The target is the HPr-rel-A system PqqD family peptide chaperone from a Leptospiraceae bacterium: MSYSYLKNLAFSDSGFLFDPGTGSTYTVNETGLFILNLLKINKEQNEIIQLLLEEYETTKEQAERDFSDLIIQLKSLRLIK

The starting antibody Fv, with heavy (HC) and light (LC) chains each numbered sequentially: VH: DVQLQESGPSLVKPSQTLSLTCSVTGDSVSSHNWSWIRKFPGNRLEYMGYVDDDGDVIYNPSLKSRISITRDTSKNQYYLDLNSVTTEDTATYYCANRAKGYWGQGTLVTVSA VL: DIVLTQSPATLSVTPGNSVSLSCRASQSVIWMLHWYQQKSHESPRLLIKAASKLMSGIPSRFSGSGSGTDFTLSINSVETEDFGMYFCQQVLDLISTFGGGTKLEIK

Structure prediction before any mutation:
């Protein structure tokens, strides 16, 4: 799974994303922004899950679901393969 | 509120196992990540590892197979075992809730013949 | 490992003056850096989470700034209760690392 394209996106602290290559814009929630920032620096899924557990009052199961949901969204938007 | 209290021996001989207990009140040891951190003479801090809400552990690679972190959810306690200690393991040992930044008061363990 | 370098090692200050403490990371930790205070014979106290988030109960004279590799803890109008050791901690790695500390002492 290659996340290299995510480095091309402009991120705001509010969850606004801009792709200067396509002109497209997107929004993500706070958890999505957290995961995206870690994907950009090549953190692996298990590392990201553990960091979610420490940042938020959540469970491992919910963190795994949040990660999976974001990956599905990114694939549907063709921002990852 | 959340309180953590370290307990165990203050003196351990070289080659023995250092065993400490952290008693937690005000929160459940089965929720959040629960850490062991030590402070060496000279104020250097080292993060030793943690146990998560599922009971899974993550250890500092520098401690290799010497470290074991376990928990007893019925007593609301978690534990540190550090095997084959040397004088270089002399430190103040803290238990901590990593996410919320709560630490115990610390316990000095001296490793000496 | 991500190495955190704190400077200066010791900072002498007269109460009422303001100071800044530096923490530099060997590689980017984005915003995932915490600041702790530890007074003599006390446990560490979390002051600042995530570079700039002041923890509840911490006086507003404390503030944090920075991102990436360069981080600053600022204390506006130092009070006598502020003397002690200050540590930064990066939490980007699951096994985090700490800076060597800055001792804040009375001039």
């Amino acid at each position: 799974m290659s996340y290299s394209y995510l480095k091309n996106l402009a991120f705001s602290d509010s969850g606004f994303l801009f792709d200067p290559g396509t002109g497209s814009t997107y929004t993500v929630n706070e958890t999505g922004l957290f995961i995206l920032n870690l994907l950009k620096i090549n953190k692996e899924q298990n590392e990201i899950i553990q960091l979610l557990l420490e940042e938020y009052e959540t469970t491992k199961e919910q963190a795994e679901r949040d990660f999976s949901d974001l990956i599905i969204q990114l694939k549907s938007l063709r921002l990852i393969k | 509120d959340v309180q953590l209290q370290e307990s165990g021996p203050s003196l351990v001989k070289p080659s023995q196992t250092l065993s400490l207990t952290c008693s937690v009140t005000g929160d459940s040891v089965s929720s959040h990540n629960w850490s062991w951190i030590r402070k060496f003479p000279g104020n250097r801090l080292e993060y030793m590892g943690y146990v998560d809400d599922d009971g899974d552990v993550i250890y500092n690679p520098s401690l290799k197979s010497r470290i074991s972190i376990t928990r007893d959810t019925s007593k609301n306690q978690y534990y540190l075992d550090l095997n084959s200690v040397t004088t270089e393991d002399t430190a103040t040992y803290y238990c901590a809730n990593r996410a919320k930044g709560y630490w115990g008061q610390g316990t000095l363990v001296t490793v000496s013949a | 490992d991500i190495v955190l370098t704190q400077s200066p090692a010791t900072l002498s200050v007269t109460p009422g003056n303001s100071v800044s403490l530096s923490c530099r990371a060997s590689q980017s930790v984005i915003w995932m850096l915490h600041w702790y205070q530890q007074k003599s014979h006390e446990s560490p106290r979390l002051l600042i989470k995530a570079a700039s988030k002041l923890m509840s109960g911490i006086p507003s004279r404390f503030s944090g700034s920075g991102s990436g590799t360069d981080f600053t803890l600022s204390i506006n109008s130092v009070e006598t209760e502020d003397f002690g050791m200050y540590f930064c901690q990066q939490v980007l790695d699951l096994i985090s690392t700490f800076g060597g500390g800055t001792k804040l002492e009375i001039k």

All structures and binding effects here come from computation, not experiment.

If HC Asp54Asn, LC Lys49Glu and LC Asp93Phe are made together, binding is likely to be far poorer. In the parent, here the starting Fv, the aspartates form salt bridges with target Lys60 and Lys43, while framework LC Lys49 grazes target Glu54 and Glu55. The design cannot be placed reliably, so spoiled charge pairing is only a plausible cause.

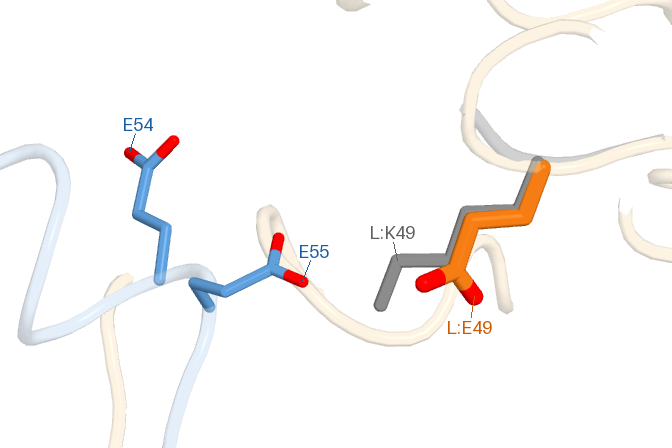
LC Lys49Glu near target Glu54 and Glu55, overlaid on the parent's pose, with the old side chain gray, the new orange and target residues blue. Here and below, any dashes link polar atoms that lie close in one sampled model; some don't hold up in repeat predictions, and the text doesn't count them.

The LC Asp93Glu design's affinity probably stays level with the parent's. The longer CDR-L3 acid keeps the bridge to target Lys43 but sits near the like-charged target Glu47. The parent stays.

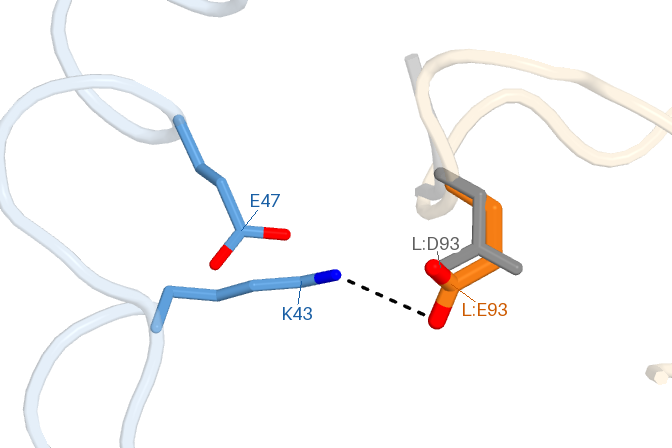
LC Asp93Glu with target Lys43 and Glu47.

With HC Asp52Tyr, HC Lys100Gly and LC Asp93Gln, the predicted result is much looser binding. These remove the charges that pair with target Lys60, Glu57 and Lys43, respectively. No dependable pose emerges, and no single substitution can be blamed.

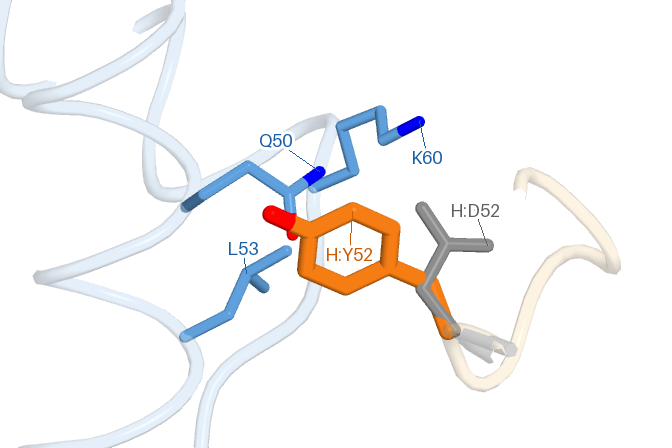
HC Asp52Tyr overlaid on the parent's pose, with target Gln50, Leu53 and Lys60.

Benchmarked against the parent, LC Leu92Ile ranks about equally for predicted binding and is not kept. Packing moves from target Ile41 and Lys43 to Leu38 and Ile41, and the backbone hydrogen bond to target Lys43 survives. Either aliphatic shape seems to fit.

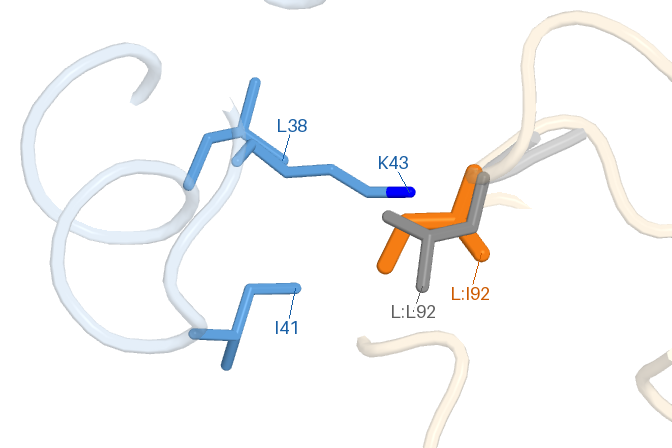
LC Leu92Ile with target Leu38, Ile41 and Lys43.

Checked in silico, HC Asp52Ser, HC Lys100Arg and LC Leu92Arg together look like a wash. The HC positions give up their contacts with target Gln50, Lys60 and Glu57. LC Arg92 still rests on target Ile41 and keeps the backbone bond to Lys43, despite their like charges. New packing between LC Ile30 and target Asn37 may offset the losses. The parent is unchanged.

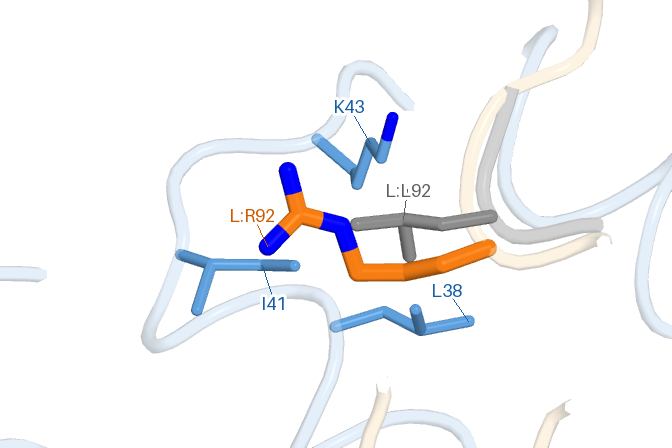
LC Leu92Arg with target Leu38, Ile41 and Lys43.

Binding after HC Asp52Gln, HC Lys100Asn and LC Leu92Phe is predicted to be far worse than the parent's. Two salt-bridging charges go, and a ring replaces the leucine beside target Ile41. Without a trustworthy pose, contacts cannot explain why this trio differs from the previous one.

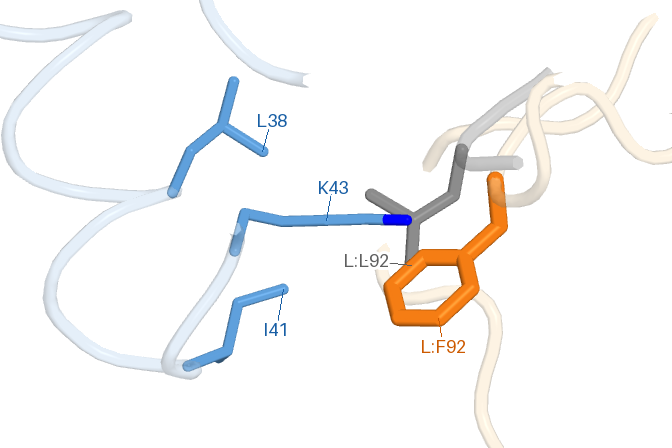
LC Leu92Phe with target Leu38, Ile41 and Lys43.

If LC Trp31Tyr is made, binding is expected to be far better. The CDR-L1 tryptophan lies against target Phe34, whereas tyrosine only brushes Leu33, Phe34 and Asn37. The smaller ring may let other residues settle: LC Ile30 meets target Asn37, LC Met32 moves from target Leu51 to Leu38, and HC Ala99 gains a backbone-to-backbone hydrogen bond with target Glu54. This design becomes the parent.

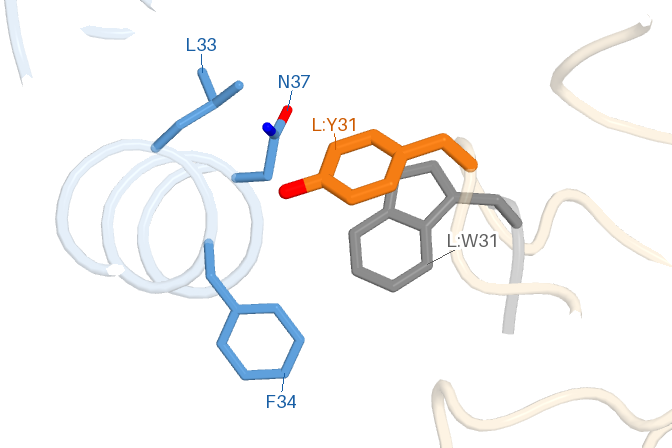
LC Trp31Tyr with target Leu33, Phe34 and Asn37.

With HC Tyr50Gln, LC Tyr31Gln and LC Leu94Ile, computed affinity sinks far below the parent's. HC Gln50 keeps the hydrogen bond to target Gln50 but stops packing against it. LC Gln31 grazes only target Asn37, and LC Ile94 loses target Glu47. Thinner packing overall may be responsible.

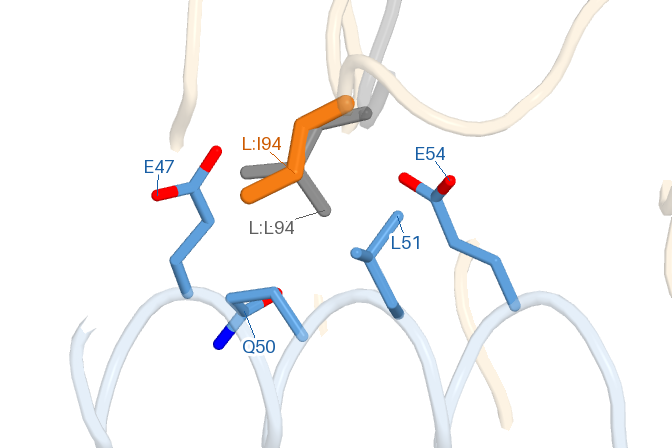
LC Leu94Ile with target Glu47, Gln50, Leu51 and Glu54.

For HC Arg98Glu, the prediction is a much looser binder. This CDR-H3 arginine bridges to target Glu54 and Glu55. Glutamate makes no lasting contact, and the backbone bond from HC Ala99 to target Glu54 also goes. The acidic patch presumably repels another acid.

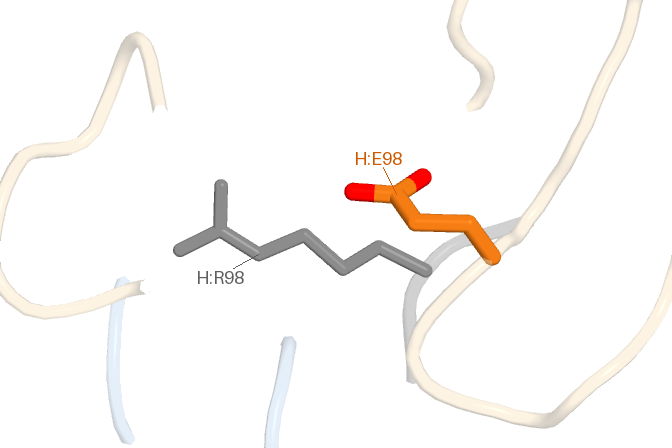
HC Arg98Glu, with the parent overlaid on the new pose and no target residue close enough to draw.

Set against the parent, the design with HC Asp54Ser, HC Gly101His and LC Asp93Glu ranks higher for predicted binding. HC Ser54 only skims target Lys60, replacing a salt bridge, and HC Asp52 loses its hydrogen bond to target Gln50. HC 101 has no stable contact either way, and LC Glu93 bridges to target Lys43 as the aspartate does. These contacts do not explain the gain. All three substitutions carry forward.

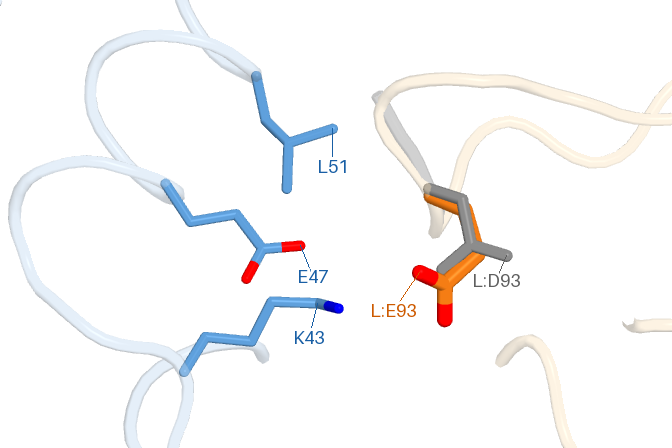
LC Asp93Glu with target Lys43, Glu47 and Leu51.

Modelled together, HC Tyr50Glu, HC Ala99Leu and LC Leu94Ser look like a major downgrade. HC Glu50 abandons target Gln50 and Glu54. HC Leu99 leans on target Leu53 and Glu54 but lacks alanine's backbone bond, and LC Ser94 gives up packing against target Glu47, Gln50 and Leu51. The pose shifts, and new contacts from LC His34 and LC Lys49 apparently cannot compensate.

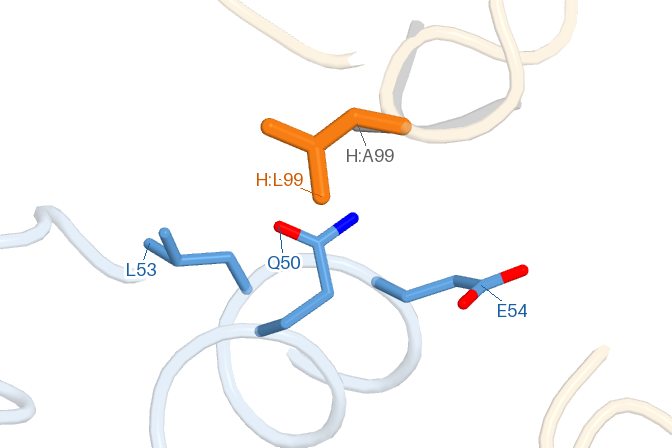
HC Ala99Leu with target Gln50, Leu53 and Glu54, the parent overlaid on the new pose.

Binding after HC Lys100Gly alone is computed to be far worse than the parent's. The lysine lies against target Glu57, and glycine loses that contact. HC Tyr47 and HC Tyr50 also lose hydrogen bonds to target Glu54 and Gln50, though others form elsewhere. Glycine may loosen CDR-H3 as well as removing a positive charge near acids.

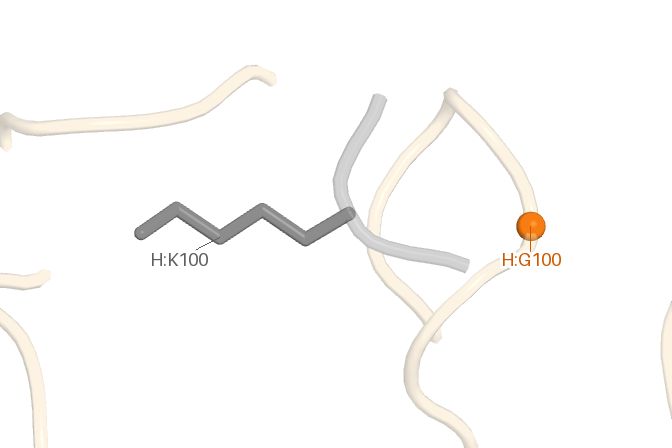
HC Lys100Gly, with the parent overlaid on the new pose and no target residue within drawing range.

If LC Tyr31Lys is made, binding is expected to be poorer. The ring, which in this parent rests on target Leu33, gives way to a salt bridge with target Asp13. That new pairing seems to be worth less than tyrosine's fit against the helix.

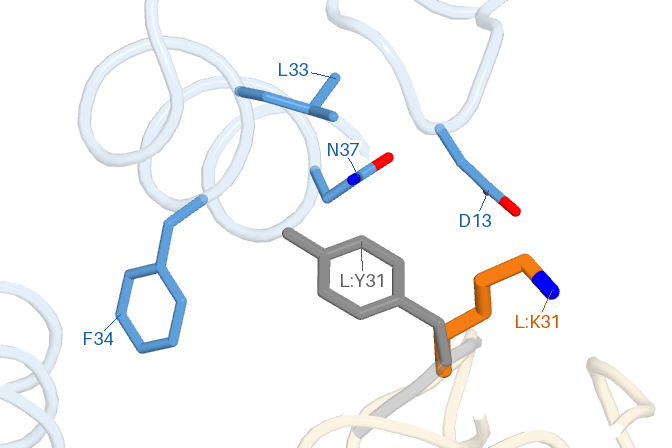
LC Tyr31Lys with target Asp13, Leu33, Phe34 and Asn37.

With HC Asn33Pro, LC Met32Phe and LC Val91Thr, predicted affinity falls far below the parent's. LC Phe32 adds target Leu51 to methionine's contacts, but HC Pro33 scarcely reaches target Leu53, and LC Thr91 loses valine's packing against target Glu55. HC Tyr47, Tyr50 and Arg98 also shed contacts with target Glu54 or Glu55, which may outweigh a new bridge from LC Lys53 to target Glu55.

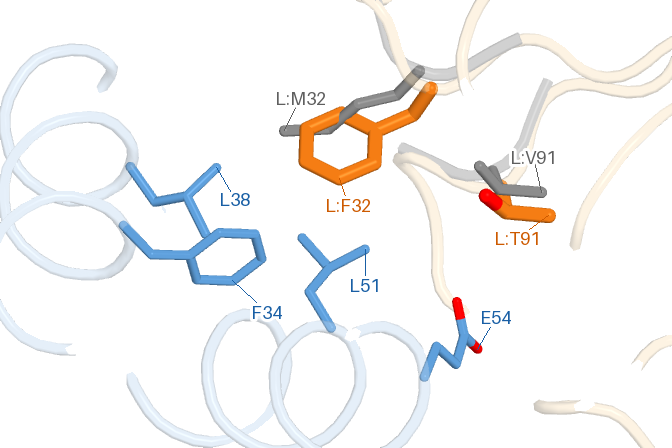
LC Met32Phe and LC Val91Thr with target Phe34, Leu38, Leu51 and Glu54, the parent overlaid on the new pose.

For HC His32Gly, HC Asn33Val and LC Lys53Ser, the prediction is a tighter binder than the parent. HC Val33 extends asparagine's packing from target Leu53 to Glu54 as well. HC Gly32 drops a faint contact with target Thr58, and LC Ser53 drops a bridge to target Glu30. Meanwhile HC Asp52 regains target Gln50 and Lys60, and HC Ser54 hydrogen-bonds to that lysine. Better seating of CDR-H2 could explain the gain, though no substitution is isolated. All three are kept.

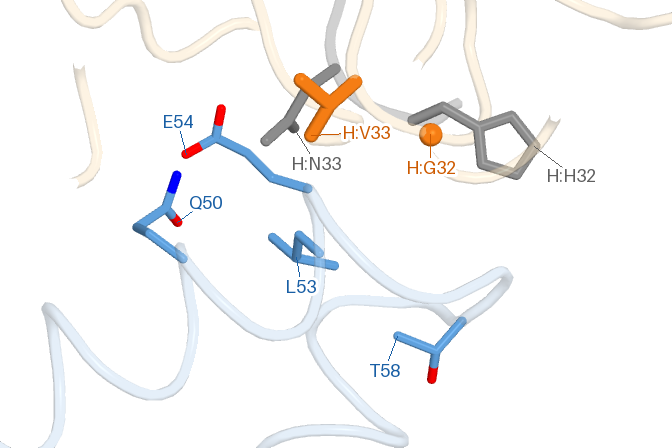
HC Asn33Val and HC His32Gly with target Gln50, Leu53, Glu54 and Thr58.

The best design combines HC His32Gly, Asn33Val, Asp54Ser and Gly101His with LC Trp31Tyr, Lys53Ser and Asp93Glu. Its interface is confidently modelled, and it is predicted to bind far better than the start: VH: DVQLQESGPSLVKPSQTLSLTCSVTGDSVSSGVWSWIRKFPGNRLEYMGYVDDSGDVIYNPSLKSRISITRDTSKNQYYLDLNSVTTEDTATYYCANRAKHYWGQGTLVTVSA VL: DIVLTQSPATLSVTPGNSVSLSCRASQSVIYMLHWYQQKSHESPRLLIKAASSLMSGIPSRFSGSGSGTDFTLSINSVETEDFGMYFCQQVLELISTFGGGTKLEIK

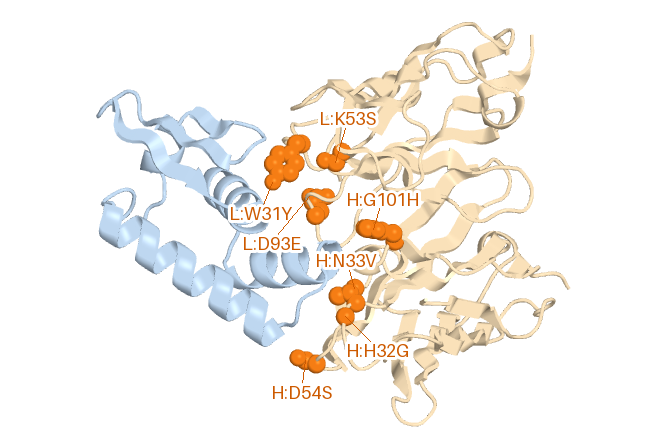
The final complex, target pale blue and binder pale orange, with side chains that differ from the start as orange spheres.

The predictions favor long, basic side chains at HC 98 and 100, facing target Glu54, Glu55 and Glu57. Between them, small HC Ala99 makes a backbone bond to target Glu54, which HC Tyr47 and Tyr50 also hold. HC Asp52 and Asp56 pair with target Lys60, while serine suffices at HC 54.

On the light chain, they favor tyrosine at LC 31 over tryptophan or lysine. Nonpolar LC Ile30, Met32, Leu92 and Leu94 cover target Phe34, Leu38, Ile41 and Leu51, with some latitude at LC 92.

They disfavor an acid at HC 98 and glycine at HC 100. Replacing HC Tyr50 and LC Leu94, or stripping several salt bridges at once, also looks risky, although that evidence comes only from combined substitutions.